Side-chain changes in a minibinder against a Mycoavidus DUF6966 protein

Target, a DUF6966 domain-containing protein from Mycoavidus: MTQAEDIKLILIEMLALLKLSNAKEWEKTIQKLSYEILDIPNETKREILSLYGGMGSLNDLILHKDGYPLKKENDEFDSLKTQLYDLCREDLIVGKGKE

Starting minibinder, 78 residues: SPEERIRIAKKRLKQELANIIYELIENGVVSVDSGSAIKHALNELIASDLSVEEIREEFKEVVREYAGDNEIAERILN

A model of the two together, with the target as the first chain:
């Protein structure tokens, strides 16, 4: 399985968790990235990494229903975010196929 | 490697402290919005040069800024 295919699967898993939480704006963002990752992987990976900084970023997100945190789902989402970050960062440093 | 051990330790710490935030929200100590602000501060602490123990202590102070003199918060921070 290619790295882009691995990233797509992670995005799809994250999307399912976002749907449980009714996080509509993040659903749109993650769905868009899941469509693009196979076609324009390097550009999509850069866009994904941009989601991890700043106030209101992907890292600050708490999955909840009506103000009640979905503890298990948040643990799973946080793990997926870490995997996603590591995959996206690994390949954007120049030298793939070399060094 | 030492760098890898630190990175792994901070990833584990981040998950541990994030779960404390969820517990605070679950118990009604802070709102979801306040919890997100605490999570933002946690992420900045994890990215800093602070040690694991320094991050734990600073995190407690951040929680206290949002929770005030809350008995439930202090139990959860134990």

The site on the target combines loop residues (Gly54, Met55, Leu61, Ile62, His64, Gly67, Tyr68, Pro69) with polar and charged helical residues (Asn59, Asp60, Lys71, Asn74, Asp75, Asp78, Lys81). The binder meets it with Tyr22, Ile25 and Glu26 on helix 1, and Val32, Ser36, Lys39, His40 and Asn43 on helix 2. Every complex described here is a computed model, and every binding outcome is predicted rather than measured.

All changes are in the binder. Each mutant is made from, and compared with, the parent sequence, meaning the best design so far.

1. What happens on changing tyrosine 22 to leucine and glycine 35 to alanine? Result: Predicted affinity decreases. In the parent, Tyr22 rests against target Ile62, Pro69 and Asn74 and hydrogen-bonds to Asp78, while binder Gly35 just grazes target Ile62. The mutant cannot be placed reliably on the target. Leucine may cover this patch less well than a ring, or alanine may crowd Ile62.

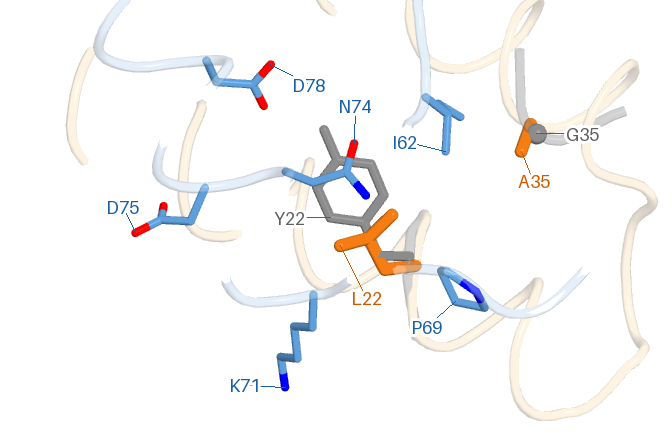
Tyrosine 22 to leucine and glycine 35 to alanine near target Ile62, Pro69 and Asp78, with old side chains gray, new ones orange and target residues blue. Here and below, any dashes link polar atoms that lie close in one sampled model; the text follows the consensus of the predictions, so the two can differ.

2. How does the binder respond to changing lysine 39 to arginine and asparagine 43 to glutamate? Result: Predicted binding is greatly reduced, and no dependable pose emerges. Lys39 normally lies along target Asp60 and Ile62, hydrogen-bonds to the Leu61 backbone and forms a salt bridge with Asp78. Binder Asn43 hydrogen-bonds to the backbone of target Asn59. Arginine keeps the charge but may fit poorly, and glutamate may be repelled by Asp60.

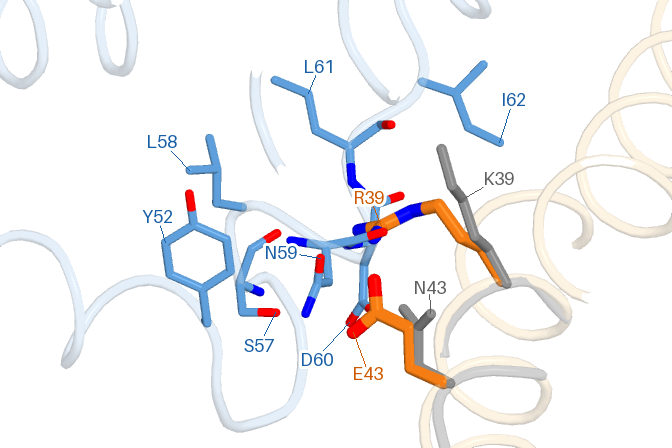
Lysine 39 to arginine and asparagine 43 to glutamate, overlaid on the parent pose near target Asn59, Asp60 and Leu61.

3. What about lysine 39 to tyrosine with asparagine 43 to leucine? Result: Predicted binding is about the same, but the binder sits differently. Tyr39 now contacts target Leu17, Leu20, Glu73 and Glu76, and Leu43 meets target Lys72 and Glu76. This says little about how either side chain suits the original site, and the parent sequence stays.

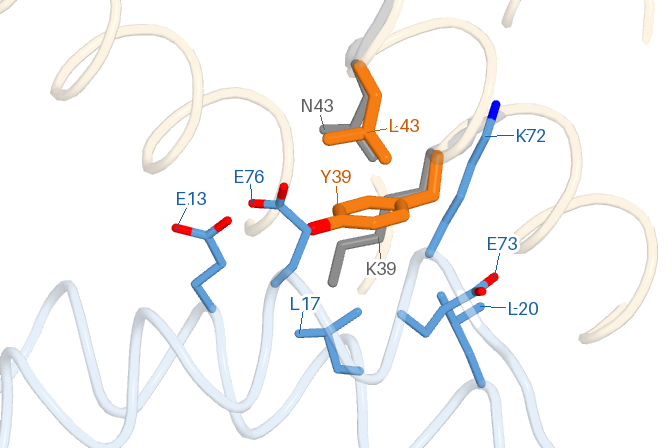
Lysine 39 to tyrosine and asparagine 43 to leucine near target Leu17, Leu20 and Glu76, with the parent overlaid on the mutant's pose.

4. What follows from changing glutamine 15 to lysine and serine 36 to phenylalanine? Result: Predicted affinity decreases. Lys15, on helix 1, turns a glancing contact with target Asp75 into a salt bridge. Phe36 leans on target Ile62 but gives up serine's hydrogen bond to the Asp60 backbone. Losing that small, polar fit may outweigh both new contacts.

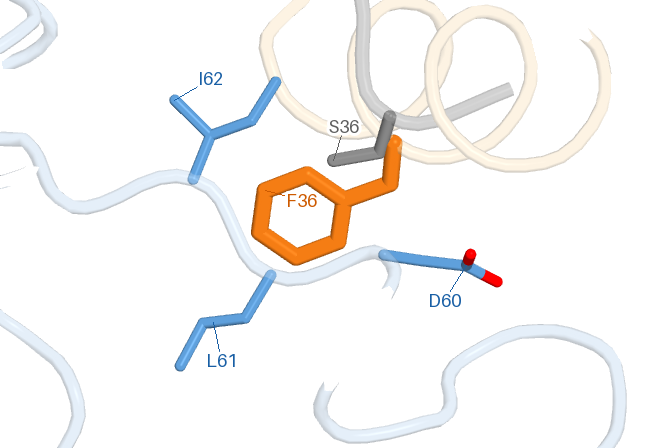
Serine 36 to phenylalanine beside target Asp60, Leu61 and Ile62.

5. How do tyrosine 22 to serine and serine 36 to arginine fare? Result: There is a large decrease in predicted affinity, and the binder's placement becomes uncertain. Serine is probably too small to replace the ring against target Ile62 and Pro69, while arginine may be too long for the space beside the Asp60 backbone.

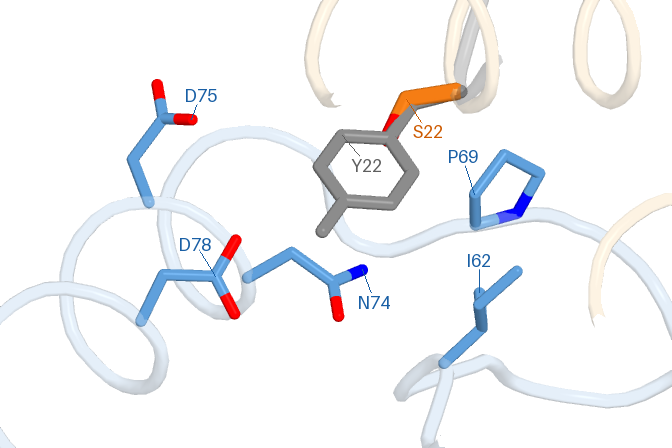
Tyrosine 22 to serine, overlaid on the parent pose near target Ile62, Pro69 and Asn74.

6. What if serine 36 to phenylalanine is paired with lysine 39 to glutamate? Result: Predicted binding is sharply reduced, with no trustworthy pose to inspect. Phenylalanine cannot make serine's hydrogen bond to the target backbone, and glutamate would put a negative charge near target Asp60 and Asp78, where repulsion is likely.

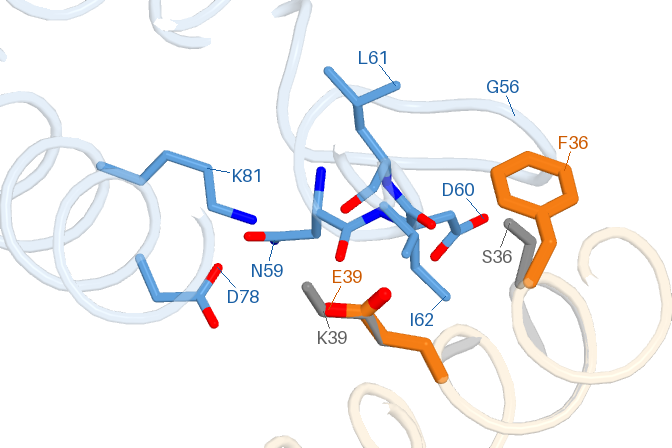
Serine 36 to phenylalanine and lysine 39 to glutamate, overlaid on the parent pose near target Asp60, Ile62 and Asp78.

7. What is the effect of lysine 39 to asparagine with histidine 40 to glutamate? Result: Predicted affinity decreases steeply. The parent's His40 lies against target Gly54, Met55 and Asp60 and hydrogen-bonds to that aspartate. The mutant has no settled pose, but glutamate would plausibly repel Asp60, and the short, polar Asn39 may not reach target Ile62.

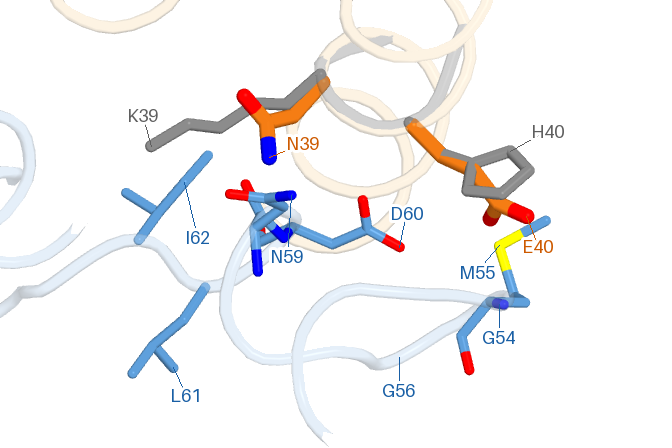
Lysine 39 to asparagine and histidine 40 to glutamate, overlaid on the parent pose near target Gly54, Met55 and Asp60.

8. What comes of changing asparagine 19 to lysine and glycine 35 to valine? Result: Predicted binding is much reduced, and the model finds no reliable arrangement. Both original residues make only light contact, Asn19 with target Lys71 and Asp75, and Gly35 with target Ile62. The new lysine may repel Lys71, or the branched valine may take up room that Ile62 needs.

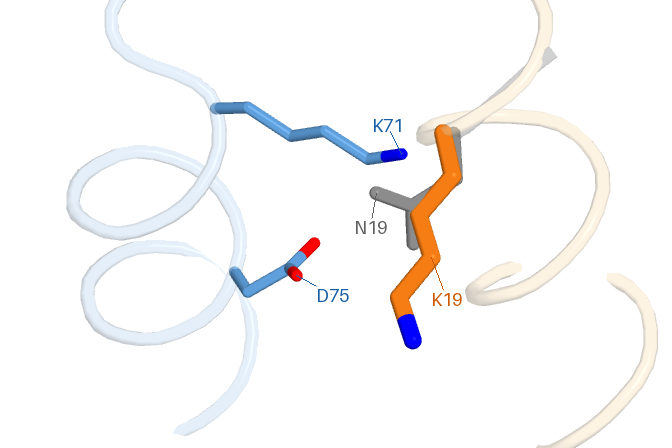
Asparagine 19 to lysine, overlaid on the parent pose near target Lys71 and Asp75.

9. How does lysine 39 to glutamate behave alongside asparagine 43 to histidine? Result: Predicted affinity decreases greatly, leaving the pose unresolved. An acid again replaces the salt-bridge partner of target Asp78, and the larger histidine may not reproduce asparagine's hydrogen bond to the target Asn59 backbone.

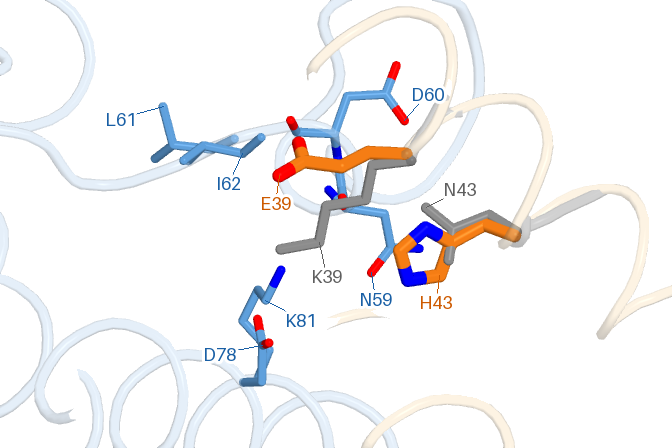
Lysine 39 to glutamate and asparagine 43 to histidine, overlaid on the parent pose near target Asn59, Asp60 and Asp78.

10. What happens with lysine 39 to leucine and asparagine 43 to serine? Result: Predicted binding is strongly reduced, and no convincing complex forms in the model. Leucine keeps a hydrocarbon surface but lacks lysine's polar tip, while serine may be too short to reach the target Asn59 backbone. This mutant alone cannot separate the two effects.

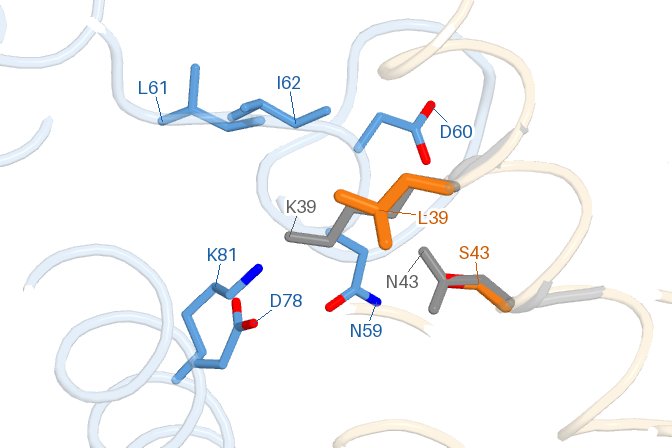
Lysine 39 to leucine and asparagine 43 to serine, overlaid on the parent pose near target Asn59, Asp60 and Ile62.

11. What do tyrosine 22 to phenylalanine and valine 32 to leucine do? Result: Predicted binding is essentially unchanged, so neither is kept. Phe22 loses the hydrogen bond to target Asp78 but still covers Ile62, Pro69 and Asn74, and adds Lys71. Leu32 keeps target His64 but loses Gly67, and binder Ile25 slips off target Ile62. At position 22, the ring seems to matter more than the hydroxyl.

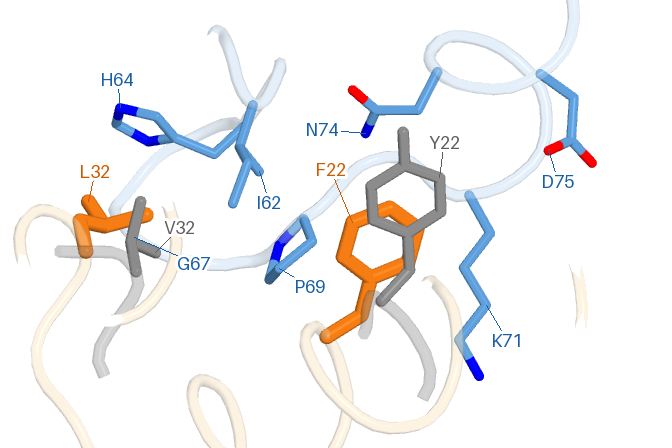
Tyrosine 22 to phenylalanine and valine 32 to leucine near target Ile62, His64, Pro69 and Asn74.

12. What is the outcome of glutamate 23 to aspartate with serine 31 to threonine? Result: Predicted affinity increases, and this mutant becomes the parent sequence. Glu23, on helix 1, has no lasting target contact, whereas Asp23 forms a salt bridge with target Lys71. Loop position 31 makes no steady contact either way. The likelier cause is therefore the shorter acid, which may hold its charge in a better place.

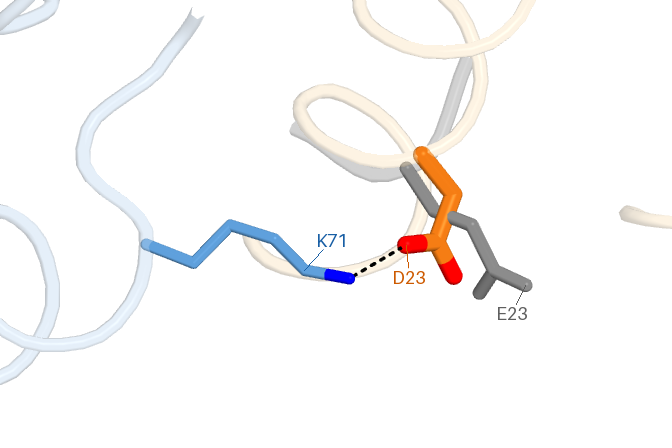
Glutamate 23 to aspartate beside target Lys71.

13. How does this parent respond to tyrosine 22 to phenylalanine and glutamate 26 to tryptophan? Result: Predicted binding is greatly reduced. Trp26 lies on target Tyr68 and Pro69 but forfeits the salt bridge that Glu26 makes with target Lys71 in this parent. Binder Asp23 loses its bridge too, Asn19 loses a hydrogen bond to target Asp75, and positions 22 and 25 leave target Ile62. Since Phe22 is tolerated in mutant 11, suspicion falls mainly on the tryptophan.

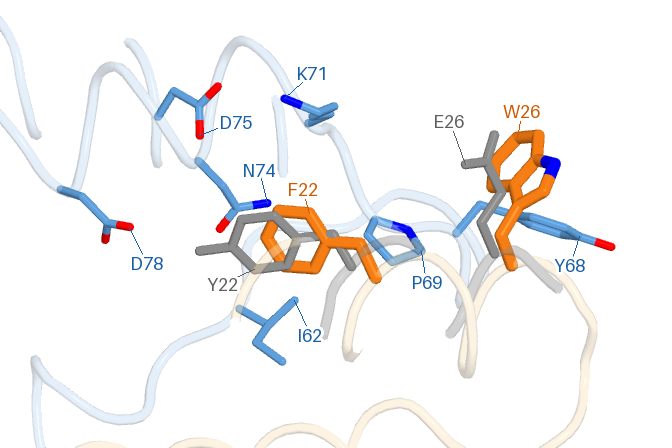
Tyrosine 22 to phenylalanine and glutamate 26 to tryptophan near target Tyr68, Pro69 and Lys71.

14. What if aspartate 23 to glutamate accompanies asparagine 43 to leucine? Result: A large decrease in predicted affinity follows. Returning to Glu23 removes that position's salt bridge with target Lys71. Leu43 touches target Asn59 but cannot make asparagine's hydrogen bonds to that backbone and, in this parent, to Asp60. Hydrogen bonds from binder Asn19 to target Asp75 and binder His40 to target Asp60 also disappear, suggesting that these polar contacts support one another.

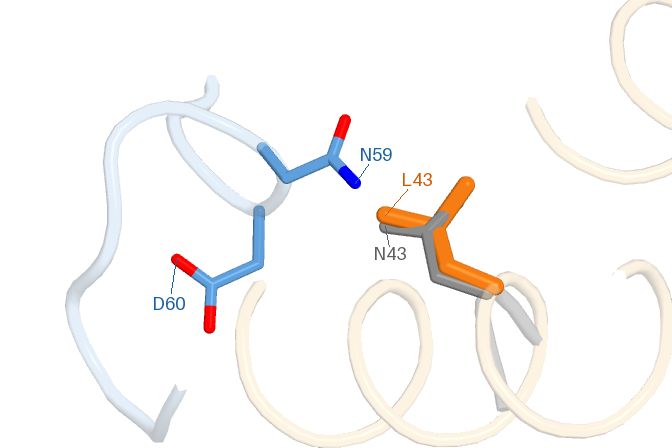
Asparagine 43 to leucine beside target Asn59 and Asp60.

15. How do lysine 11 to glutamine and lysine 39 to leucine fare? Result: Predicted affinity holds roughly level, and the parent sequence stays. Position 11 only brushes target Thr82, before and after. Leu39 keeps the packing against target Asp60 and Ile62 without the bonds to Leu61 and Asp78, and binder Glu26 leaves target Pro69. Removing a positive charge near target Lys81 may compensate, although binder Lys14 now approaches it. This tolerance points toward Ser43, or the combination, as the trouble in mutant 10.

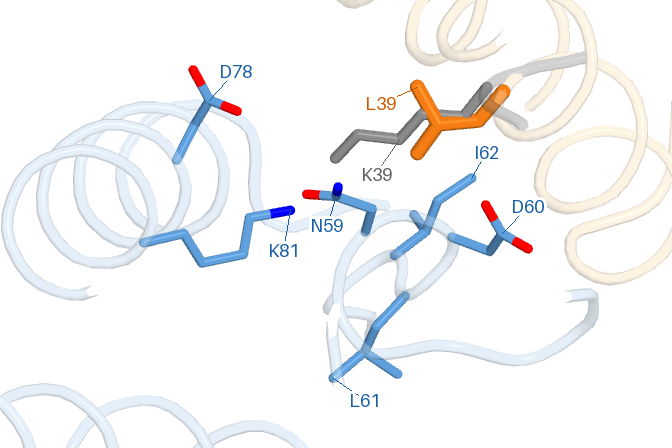
Lysine 39 to leucine near target Asp60, Ile62, Asp78 and Lys81.

16. What follows from alanine 18 to leucine and isoleucine 25 to methionine? Result: Predicted binding is improved, and both changes enter the parent sequence. Leu18, like alanine, only skims target Asp78, and Met25 meets target Ile62 and Pro69 as isoleucine does. Binder Asn19 and Tyr22 even lose their hydrogen bonds to target Asp75 and Asp78, respectively. The contacts do not explain the gain, though flexible methionine may fit the nonpolar patch more closely.

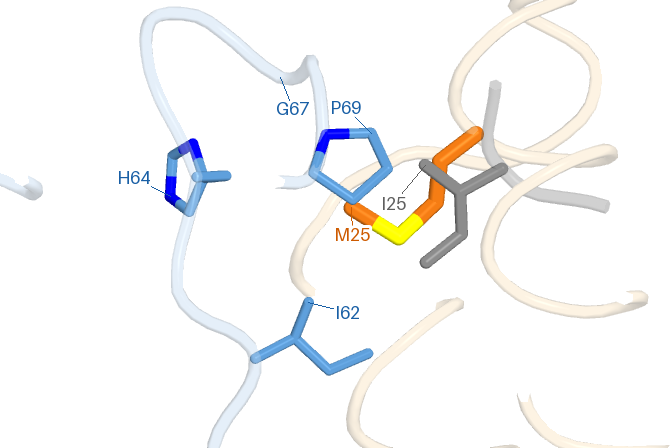
Isoleucine 25 to methionine near target Ile62, His64, Gly67 and Pro69.

17. What about tyrosine 22 to proline with histidine 40 to tryptophan? Result: Predicted affinity decreases sharply, and the binder cannot be positioned with confidence. Proline removes the aromatic ring lying on target Pro69, Lys71 and Asn74 and may distort helix 1. Tryptophan may be too large for histidine's place against target Gly54, Met55 and Asp60.

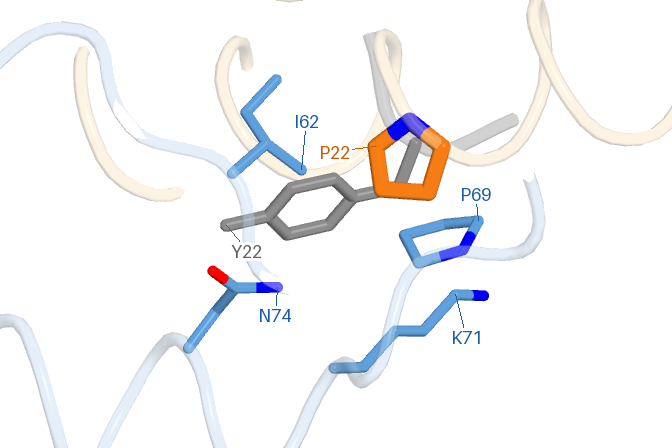
Tyrosine 22 to proline, overlaid on the parent pose near target Pro69, Lys71 and Asn74.

18. What is the effect of isoleucine 21 to valine and lysine 39 to threonine? Result: Predicted binding is much reduced. Position 21 remains in marginal contact with target Ile62. Thr39 touches only target Asp60, losing Leu61, Ile62 and Asp78. The tolerated leucine of mutant 15 still reaches Ile62, so reach may be what threonine lacks, though the smaller Val21 could contribute.

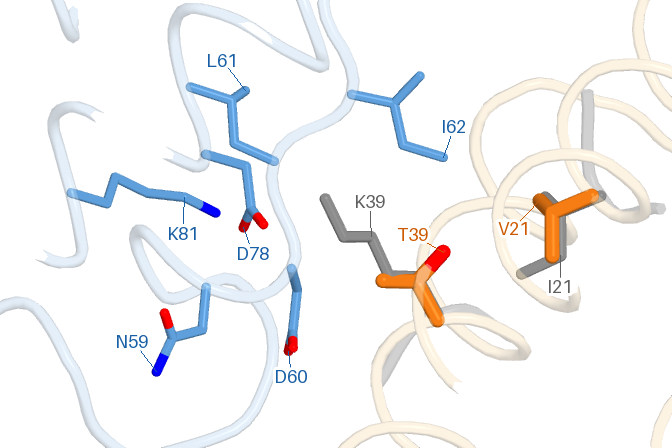
Isoleucine 21 to valine and lysine 39 to threonine near target Asp60, Ile62 and Asp78.

19. What happens on changing tyrosine 22 to serine and lysine 39 to arginine? Result: Predicted affinity decreases greatly, with no well-defined pose. Serine presumably leaves target Pro69 and Asn74 uncovered, and arginine's broad tip may fit poorly by the Leu61 backbone. Each change also appears in an earlier mutant with a large predicted loss, but neither is tested alone.

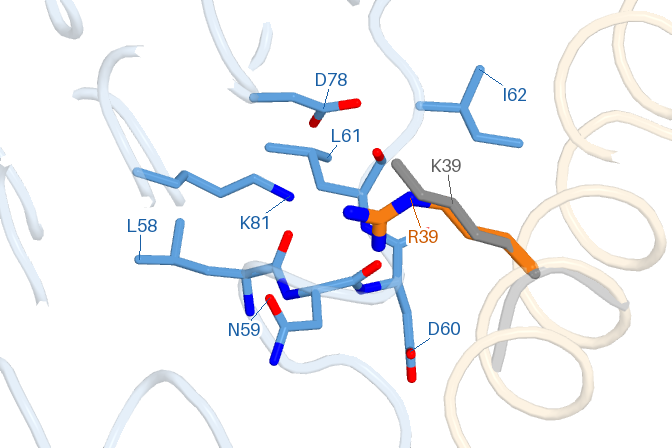
Lysine 39 to arginine, overlaid on the parent pose near target Asp60, Leu61 and Asp78.

The best design is mutant 16, which carries alanine 18 to leucine, glutamate 23 to aspartate, isoleucine 25 to methionine and serine 31 to threonine. Its predicted binding is greatly improved over the start, and its interface is modeled with confidence.

Final sequence: SPEERIRIAKKRLKQELLNIIYDLMENGVVTVDSGSAIKHALNELIASDLSVEEIREEFKEVVREYAGDNEIAERILN

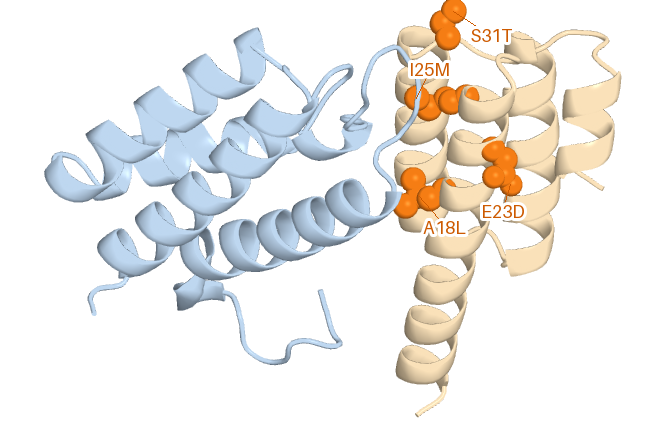
The whole final complex, with the target pale blue, the binder pale orange and side chains that differ from the start as orange spheres.

On binder helix 1, the predictions favor an aromatic ring at 22 against target Pro69, Lys71 and Asn74, with the hydroxyl apparently optional. They favor Asp23 and Glu26 as acidic partners for target Lys71, and Met25 over target Ile62 and Pro69, although methionine's benefit cannot be separated from that of binder Leu18.

On helix 2, they favor keeping Ser36, His40 and Asn43, which hydrogen-bond to target Asn59 and Asp60, and a nonpolar residue at 32 beside target His64. Position 39 appears to need a side chain that fits along target Asp60 and Ile62, as lysine and leucine do.

Because the changes come in pairs, what to avoid is inferred. The predictions disfavor losing the ring at 22, trading the acid at 26 for bulk, enlarging 35 or 36, placing acids at 39 or 40, using arginine or a short polar residue at 39, and giving up the asparagine at 43.